Student: The target is a YCII-related domain-containing protein from Acidobacteriaceae, possibly just one domain of it. Its sequence is: MELMAHFFIKLIGPRPTFPFDMNESERALMTQHAQYFQERFNQRKVLIYGPVMDPQGPYGMGVLEVADDAEARGIMDADPSVVAGLNRYEMYPMKIGGAQASAV

The starting design is a 68-residue minibinder: MREERREALRRYVRLFLRLGLDNPALRKDPEGAARSLAAYLGFGDDPEKREVVAATARDFLEELRRRR

Folding the sequences together gives this model.
Amino acid sequence: MELMAHFFIKLIGPRPTFPFDMNESERALMTQHAQYFQERFNQRKVLIYGPVMDPQGPYGMGVLEVADDAEARGIMDADPSVVAGLNRYEMYPMKIGGAQASAV
Amino acid sequence: MREERREALRRYVRLFLRLGLDNPALRKDPEGAARSLAAYLGFGDDPEKREVVAATARDFLEELRRRR
């Protein structure tokens, strides 16, 4: 905790309609992406993640807990959906003001 | 899957389907759109959750047709 940094991740798909019109290859990549993020969550590198259905452009979000920005970029650059060029990401340092367990 | 979890998932899926109302993919290929939404929600490897999404999409579109 003392040496950890936090980063907000915005994961951006290829088009605003992407949640509803993926082809087979895109669906396969998103399944791999979901598995990749689940694994980082199990490793405690991702504290929270999931899709955000913004009507002007859906996106994925994540909060990383890592040693530094190089580790955060390393995690995101290795995401199968990013490697394949399907998704791109933005990364911003952040401070966690509080977190509670989800009811879900 | 327990019925209360299934119903909660159905309600959640309906929130996302409302956002897709202006997307012709949902009307033109509802089964394909349901597969896409399931993958987007992270259910690509979960046949039971995929079926909830597909069934929810079918029911949602039937409700829309009844309003004509």
């Amino acid at each position: 905790m003392e040496l950890m940094a936090h980063f907000f991740i915005k994961l951006i798909g290829p088009r605003p309609t992407f949640p509803f019109d993926m082809n087979e290859s895109e669906r396969a990549l998103m399944t791999q992406h979901a598995q990749y993020f689940q694994e980082r969550f199990n490793q405690r590198k991702v504290l929270i993640y999931g899709p955000v259905m913004d009507p002007q452009g859906p996106y994925g979000m994540g909060v990383l807990e890592v040693a530094d920005d190089a580790e955060a970029r390393g995690i995101m650059d290795a995401d199968p959906s990013v490697v394949a060029g399907l998704n791109r990401y933005e990364m911003y340092p952040m401070k966690i003001g509080g977190a509670q367990a989800s009811a879900v | 899957m327990r019925e209360e979890r299934r119903e909660a998932l159905r309600r959640y899926v309906r929130l996302f389907l409302r956002l897709g109302l202006d997307n012709p993919a949902l009307r033109k290929d509802p089964e394909g759109a349901a597969r896409s939404l399931a993958a987007y929600l992270g259910f690509g490897d979960d046949p039971e959750k995929r079926e909830v999404v597909a069934a929810t999409a079918r029911d949602f579109l039937e409700e829309l047709r009844r309003r004509r």

Where does it sit?

Tutor: Its two helices and adjoining loops lie against the target's T17 to M22 loop, a helix bearing R27, and a patch around P51, M53 and P58. All the structures and binding effects we discuss are computed, not measured. Each trial makes swaps in the template, meaning the best binder so far.

Student: Trial 1 is N23->L + Y40->H. Loop residue N23 touches the target's T17. Y40, in helix 2, packs against target F18, P19, M22, P51 and P58 and hydrogen-bonds to the Y59 backbone.

Tutor: The pair is expected to reduce affinity sharply, and no reliable pose emerges. Histidine may be too small and polar for that greasy site, though the swaps can't be separated here.

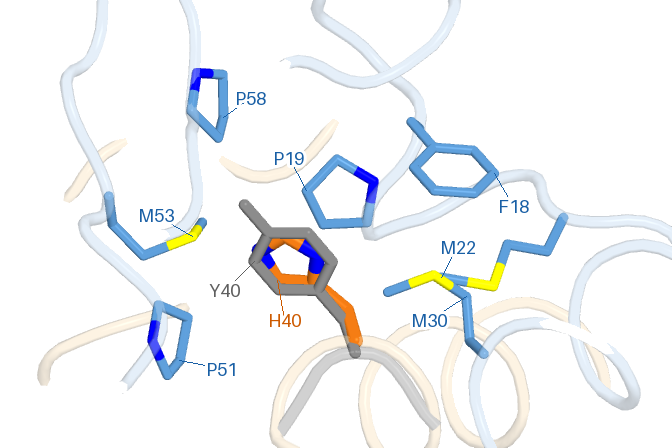
Y40->H laid onto the earlier pose near target P19, M22 and P51, with the old side chain gray, the new one orange and target residues blue. Only one of the repeated predictions is pictured each time, with dashes for its possible hydrogen bonds; the description keeps to bonds found in a majority of the models.

Student: Trial 2 is N23->Y + L37->K. In helix 2, L37 rests on the target's F20 and makes a backbone hydrogen bond with its P19.

Tutor: A large reduction in affinity is expected, again without a trustworthy placement. A charge beside the target's F20 could be costly, as could a bulky ring in the binder's loop.

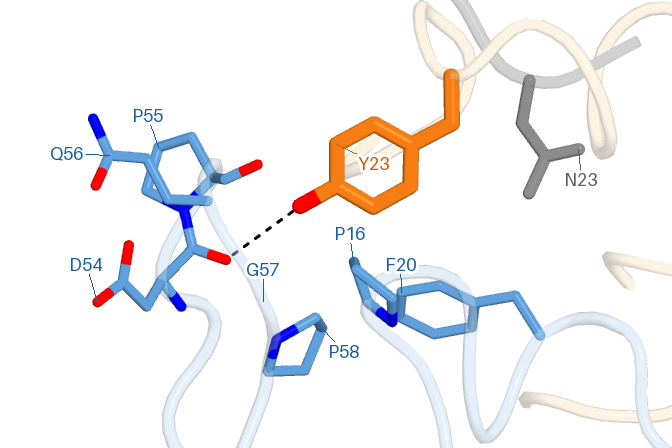
N23->Y near target P16, F20 and P55.

Student: Trial 3 takes Y40->Q alone, replacing the ring between the target's P19, M22 and P51.

Tutor: That is expected to reduce affinity greatly, leaving the binding mode uncertain. Glutamine can hydrogen-bond, but it lacks the broad, flat face that probably suits these prolines and methionine.

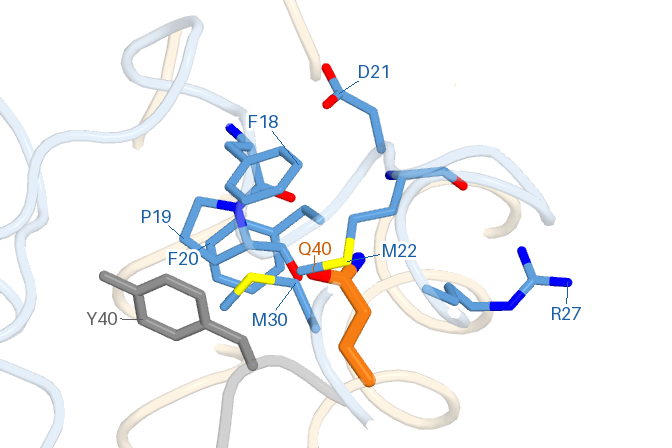
Y40->Q laid onto the earlier pose near target P19, F20 and M22.

Student: Trial 4 is L37->A, trimming the leucine beside target P19 and F20.

Tutor: This is expected to enhance affinity, and it becomes the template. The pose shifts: A37 still meets the target's F20, though the bond to P19 goes. The binder's R5 and Y12 gain hydrogen bonds to the backbones of target V104 and P51, respectively, and binder R35 moves away from the similarly charged target R27. A smaller side chain may let the binder settle more comfortably.

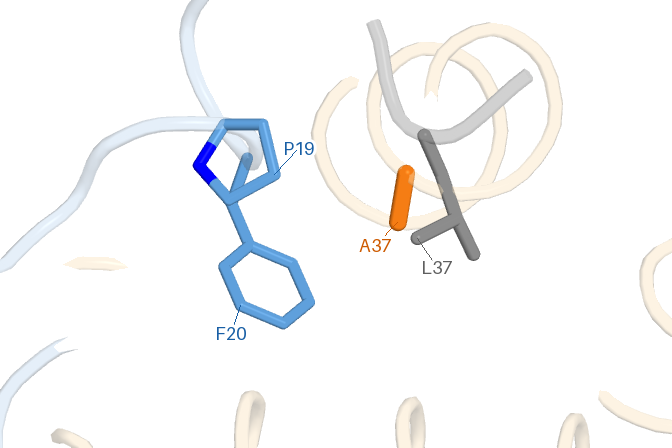
L37->A beside target P19 and F20.

Student: Trial 5 is L17->F + A33->S. L17, in helix 1, only grazes the target's F20, while A33, in helix 2, packs against it.

Tutor: Expect a steep reduction in affinity. F17 packs on the target's F20 and S33 hydrogen-bonds to its backbone, but the pose shifts. The binder's R5 and Y12 lose their hydrogen bonds, and its R35 returns near target R27. Those changes seem to outweigh the local gains.

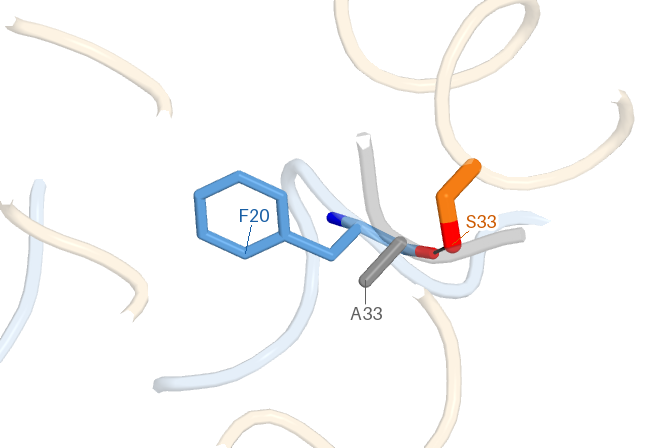
A33->S beside target F20.

Student: Trial 6 is F16->M. This helix 1 ring contacts target P19, F20, M53 and P58.

Tutor: Affinity is expected to be much reduced. M16 keeps only the target's M53, and the binder's R5 loses its hydrogen bond. A flexible, narrow chain apparently can't span the site as a ring does.

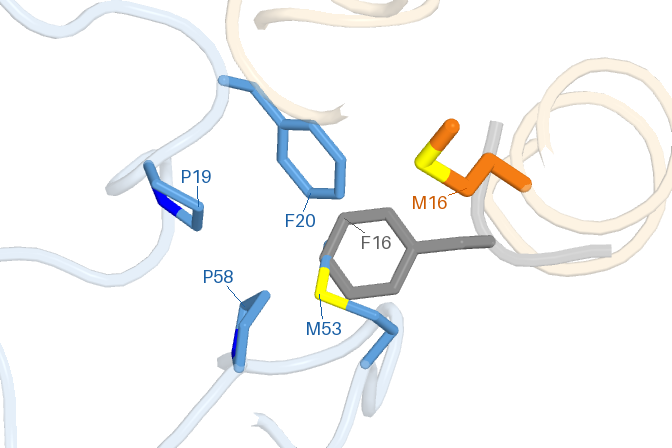
F16->M among target P19, F20, M53 and P58.

Student: Trial 7 is N23->V + A33->S. N23 now just brushes the target's T17, and A33 sits against its F20.

Tutor: Together they are expected to reduce affinity. V23 remains marginal, and S33 hardly reaches F20, although helix 1 gains contacts with target M53 and P55. Looser packing on F20 is a plausible cause, but this pair alone can't establish it.

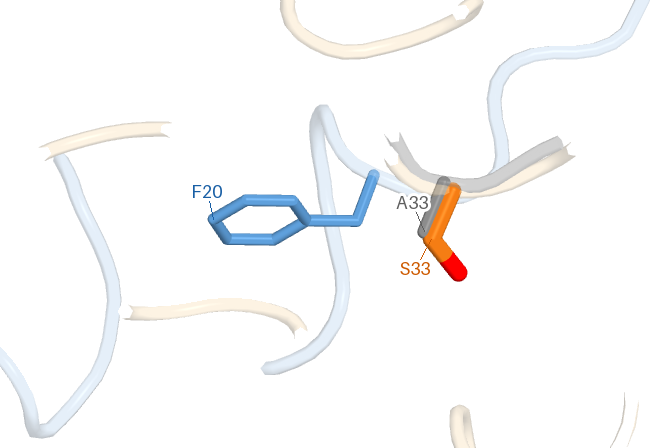
A33->S next to target F20.

Student: Trial 8 is A8->E, at a helix 1 alanine that lightly touches the target's last residue, V104.

Tutor: The swap is expected to reduce affinity. E8 finds no lasting partner. An acid might be unwelcome near the target's terminal carboxylate, but the contacts don't settle the reason.

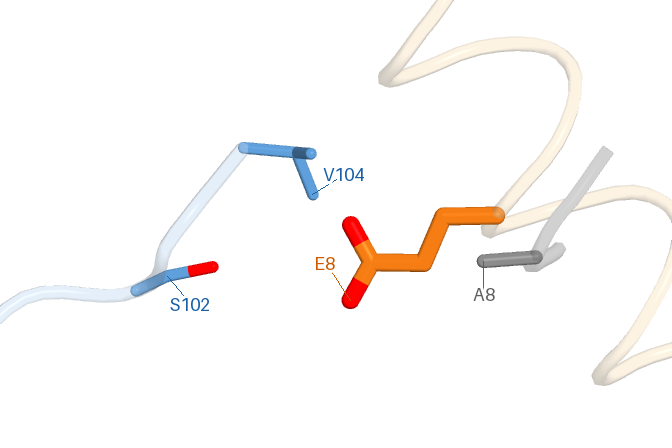
A8->E near target S102 and V104.

Student: Trial 9 isolates A33->S, at the methyl group on the target's F20.

Tutor: By itself, it is expected to reduce affinity. S33 only skims F20, and the binder's R5 and Y12 lose their hydrogen bonds, despite extra helix 1 packing on target M53 and P55. A hydroxyl likely suits that aromatic surface less well than a plain methyl.

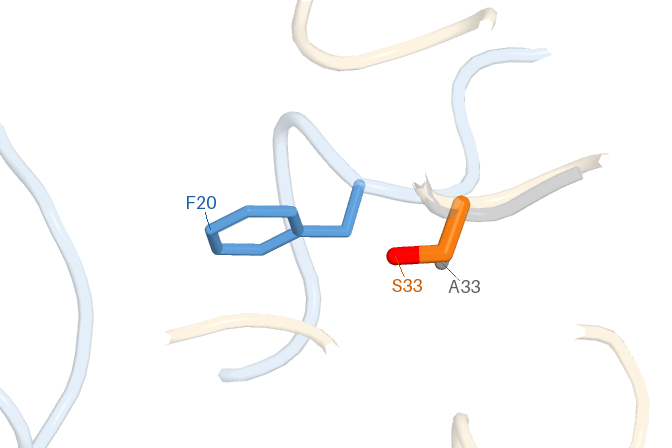
A33->S and the target's F20.

Student: Trial 10 is A33->Y, putting a ring where alanine meets the target's F20.

Tutor: A severe reduction in affinity is expected, with no dependable pose. There is probably no room for tyrosine. Taken with serine, this suggests that the position needs to be both small and nonpolar.

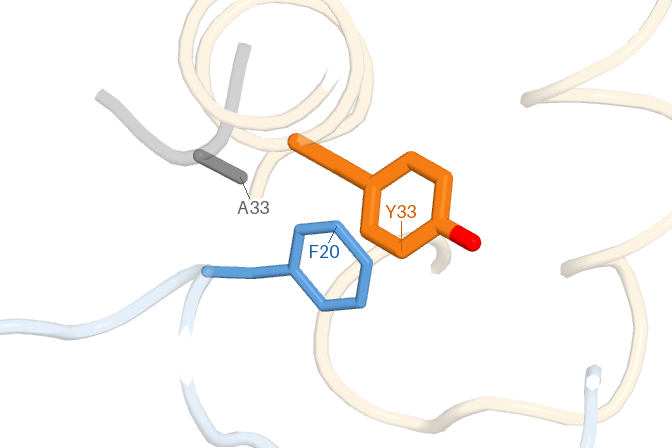
A33->Y beside target F20.

Student: Trial 11 is F16->W, enlarging the ring that contacts target P19, F20, M53 and P58.

Tutor: It is expected to reduce affinity, though less than methionine. W16 keeps those partners and adds target P51 and V52, but the binder's L41 loses P51 and its R5 loses the hydrogen bond. The extra bulk may displace neighbors, so touching more residues need not mean fitting better.

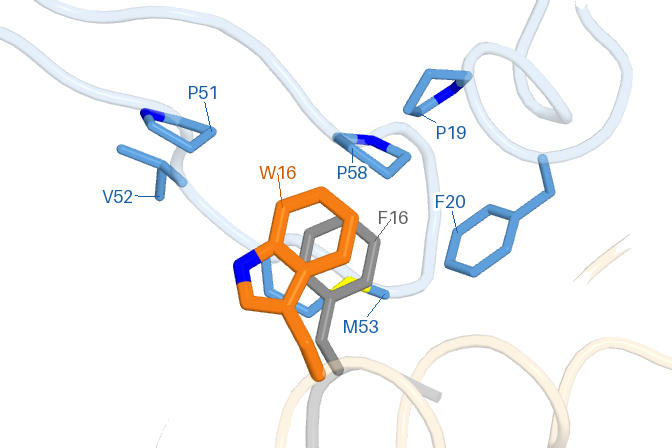
F16->W among target P19, F20, P51, V52, M53 and P58.

Student: Trial 12 is F43->E. In the loop after helix 2, F43 lies against target M22, R27 and M30.

Tutor: Affinity is expected to stay about the same, so the template stands. E43 instead packs on target T31 and A34 and hydrogen-bonds to T31, while binder A39 picks up target R27. The new contacts may roughly repay the lost ones.

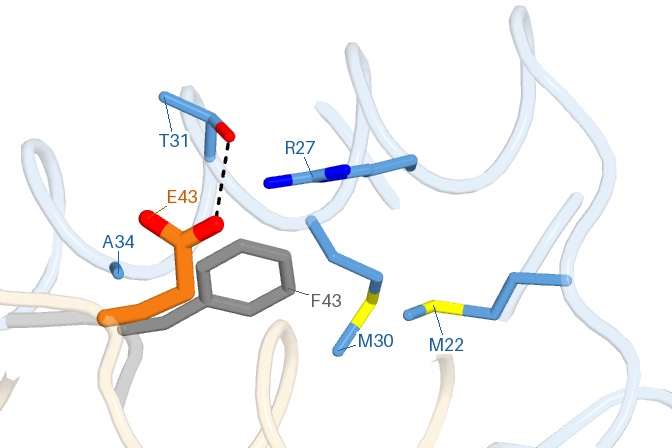
F43->E near target M22, R27, M30, T31 and A34.

Student: Trial 13 is F16->P + R35->K. F16 spans target P19, F20, M53 and P58, while R35, in helix 2, scarcely reaches target R27.

Tutor: This combination is expected to reduce affinity drastically, and no credible pose remains. Proline is the likelier culprit, since it removes the aromatic ring and disrupts helices, but lysine isn't tested alone.

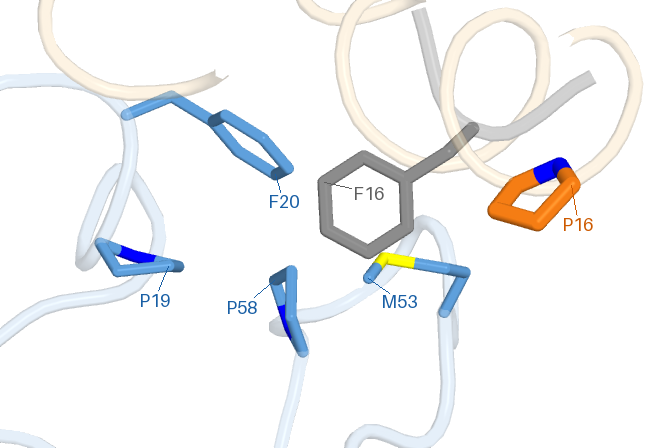
F16->P near target P19, F20, M53 and P58.

Student: Trial 14 is S36->A. This helix 2 serine hydrogen-bonds to the backbones of target P19 and M22 and packs on its F20.

Tutor: Expect greatly reduced affinity. A36 touches target F20 and M22 but has no hydroxyl for those bonds. Binder loop residue L26 also loses target T17 and F20 as N23 moves in. The serine probably holds the target's loop in register.

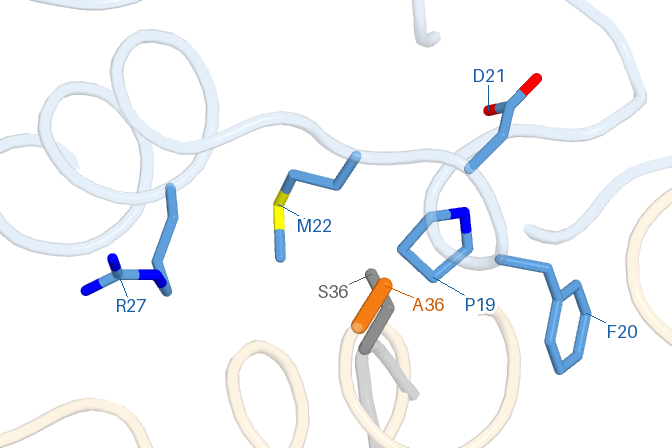
S36->A beside target P19, F20 and M22.

Student: Trial 15 is F16->L + L19->E. Both are in helix 1 and touch the target's M53, with F16 also reaching its P19, F20 and P58.

Tutor: The expected reduction in affinity is large. L16 retains only M53, and E19 makes glancing contact with target M53 and P55. The binder's L26 also loses its packing. Either the missing ring or a charge on this nonpolar patch could be responsible.

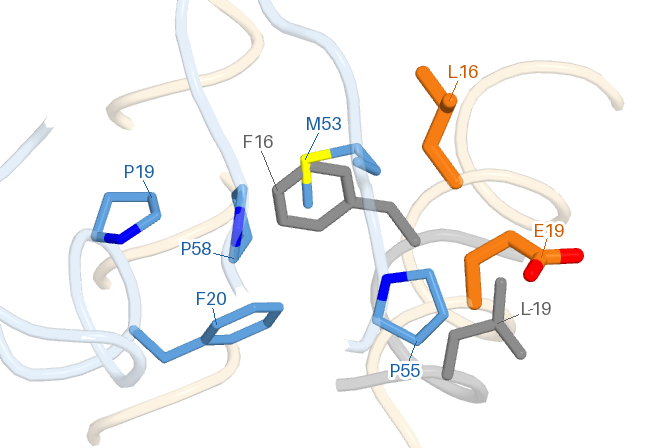
F16->L + L19->E near target P19, F20, M53, P55 and P58.

Student: Trial 16 is Y12->D + L15->R, both in helix 1. Y12 hydrogen-bonds to the target's P51 backbone, and L15 has no consistent contact.

Tutor: These are expected to enhance affinity, and both join L37->A in the template. D12 gives up that bond and only grazes target M53, but R15 packs against M53, and binder L19 gains target F20 and P55. Arginine's long stem may cover the methionine, and D12 could steady the helix by pairing with R15. Neither swap can be credited alone.

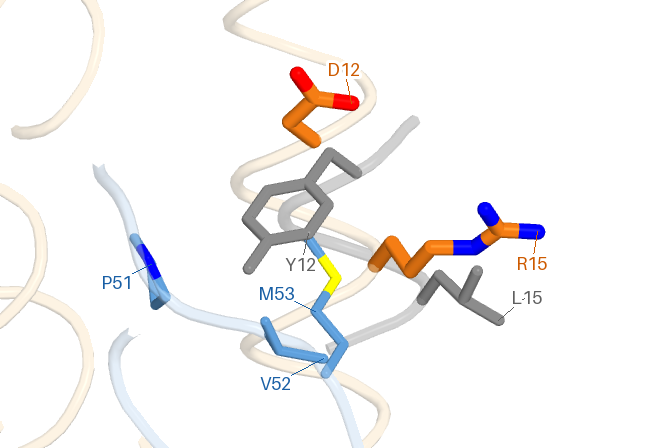
Y12->D + L15->R near target P51, V52 and M53.

Student: Trial 17 is L17->F alone. In this template, L17 makes no regular contact with the target.

Tutor: Reduced affinity is expected. F17 finds no steady partner either, and binder L19 adds target D54. The contacts don't explain this outcome.

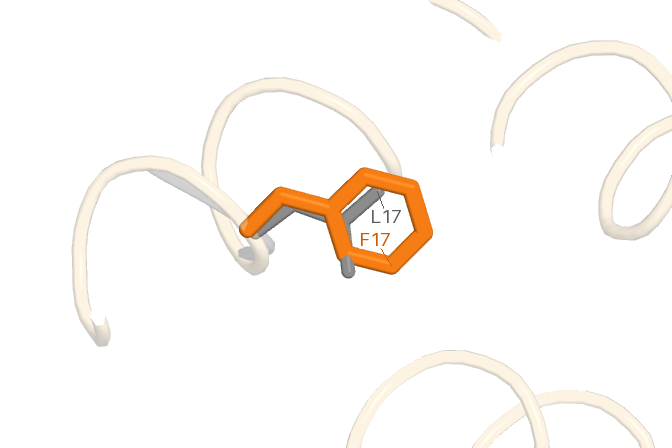
L17->F, with no target residue close enough to draw.

Student: Trial 18 is L17->F + R35->A. Neither old residue reliably touches the target.

Tutor: This too is expected to reduce affinity. A35 stays out of contact, and F17 reaches the target's F20. The binder's N23 and A25 gain contacts, but its R15 loses target M53 and its L19 loses target F20 and P55. Phenylalanine may disturb how helix 1 sits, and removing R35 brings no evident rescue.

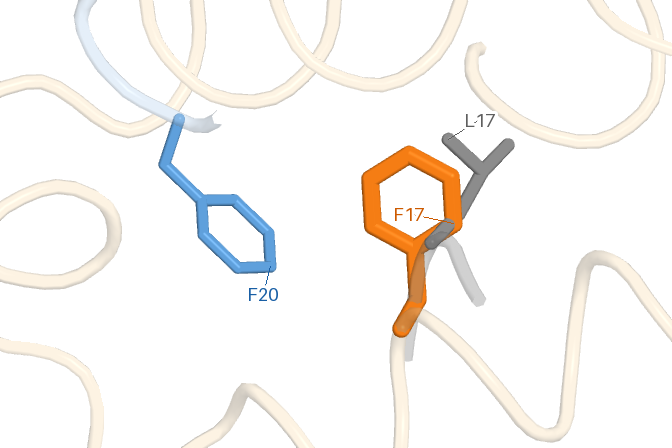
L17->F beside target F20.

Student: Trial 19 is N23->V + L41->M. N23 lightly touches target P16 and T17, and L41, in helix 2, brushes target P51.

Tutor: Affinity is expected to be strongly reduced. V23 packs on target T17 and F20, while M41 stays peripheral. The binder's A33 loses target F20, its S36 loses the bond to target P19, and its R35 approaches target R27. That rearrangement probably does the harm, though either swap could cause it.

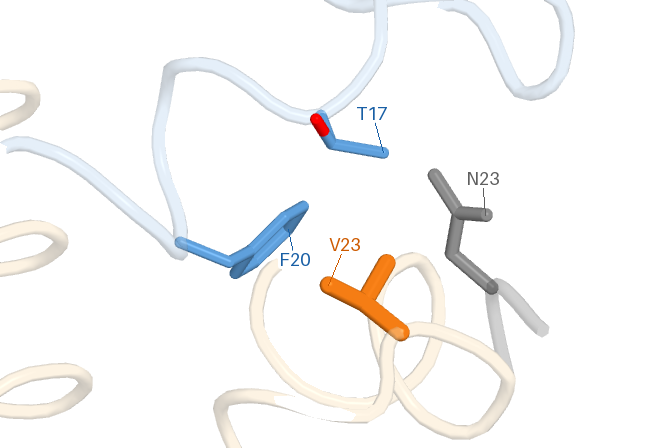
N23->V near target T17 and F20, with the old binder laid onto the new pose.

Student: Which design comes out best overall?

Tutor: The one from trial 16, carrying Y12->D + L15->R + L37->A. It is expected to enhance affinity over the start, and its interface is predicted with confidence. Its sequence is: MREERREALRRDVRRFLRLGLDNPALRKDPEGAARSAAAYLGFGDDPEKREVVAATARDFLEELRRRR

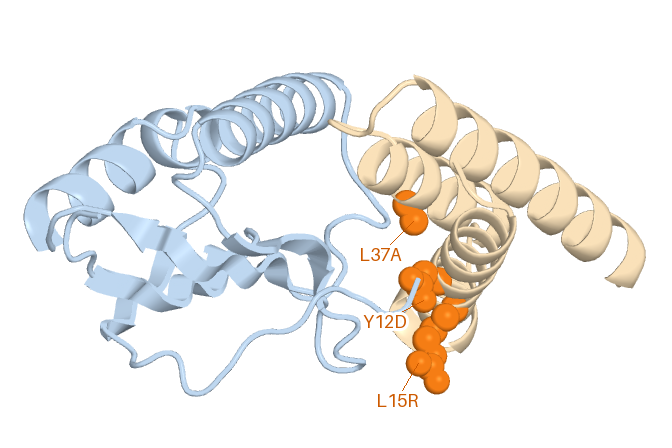
The whole final complex, with the target pale blue, the binder pale orange and side chains that differ from the start as orange spheres.

Student: So what does this target want from a binder?

Tutor: The predictions favor close, nonpolar packing around the target's P19, F20, P51 and M53. On the binder, that means phenylalanine at 16, tyrosine at 40 and small alanines at 33 and 37, with serine at 36 bonding to the target's loop backbone. Leucines at 19 and 26 add cover, and D12 with R15 is favored as a pair. At the edges, binder R5 touches target V104 and binder G44 hydrogen-bonds to target Q38, while position 43 tolerates phenylalanine or glutamate.

The predictions argue against resizing the ring at 16, putting glutamine at 40, adding bulk or polarity at 33, or removing the hydroxyl at 36. They also disfavor glutamate at 8 and phenylalanine at 17. Above all, they favor keeping the central fit over gaining contacts that disturb it.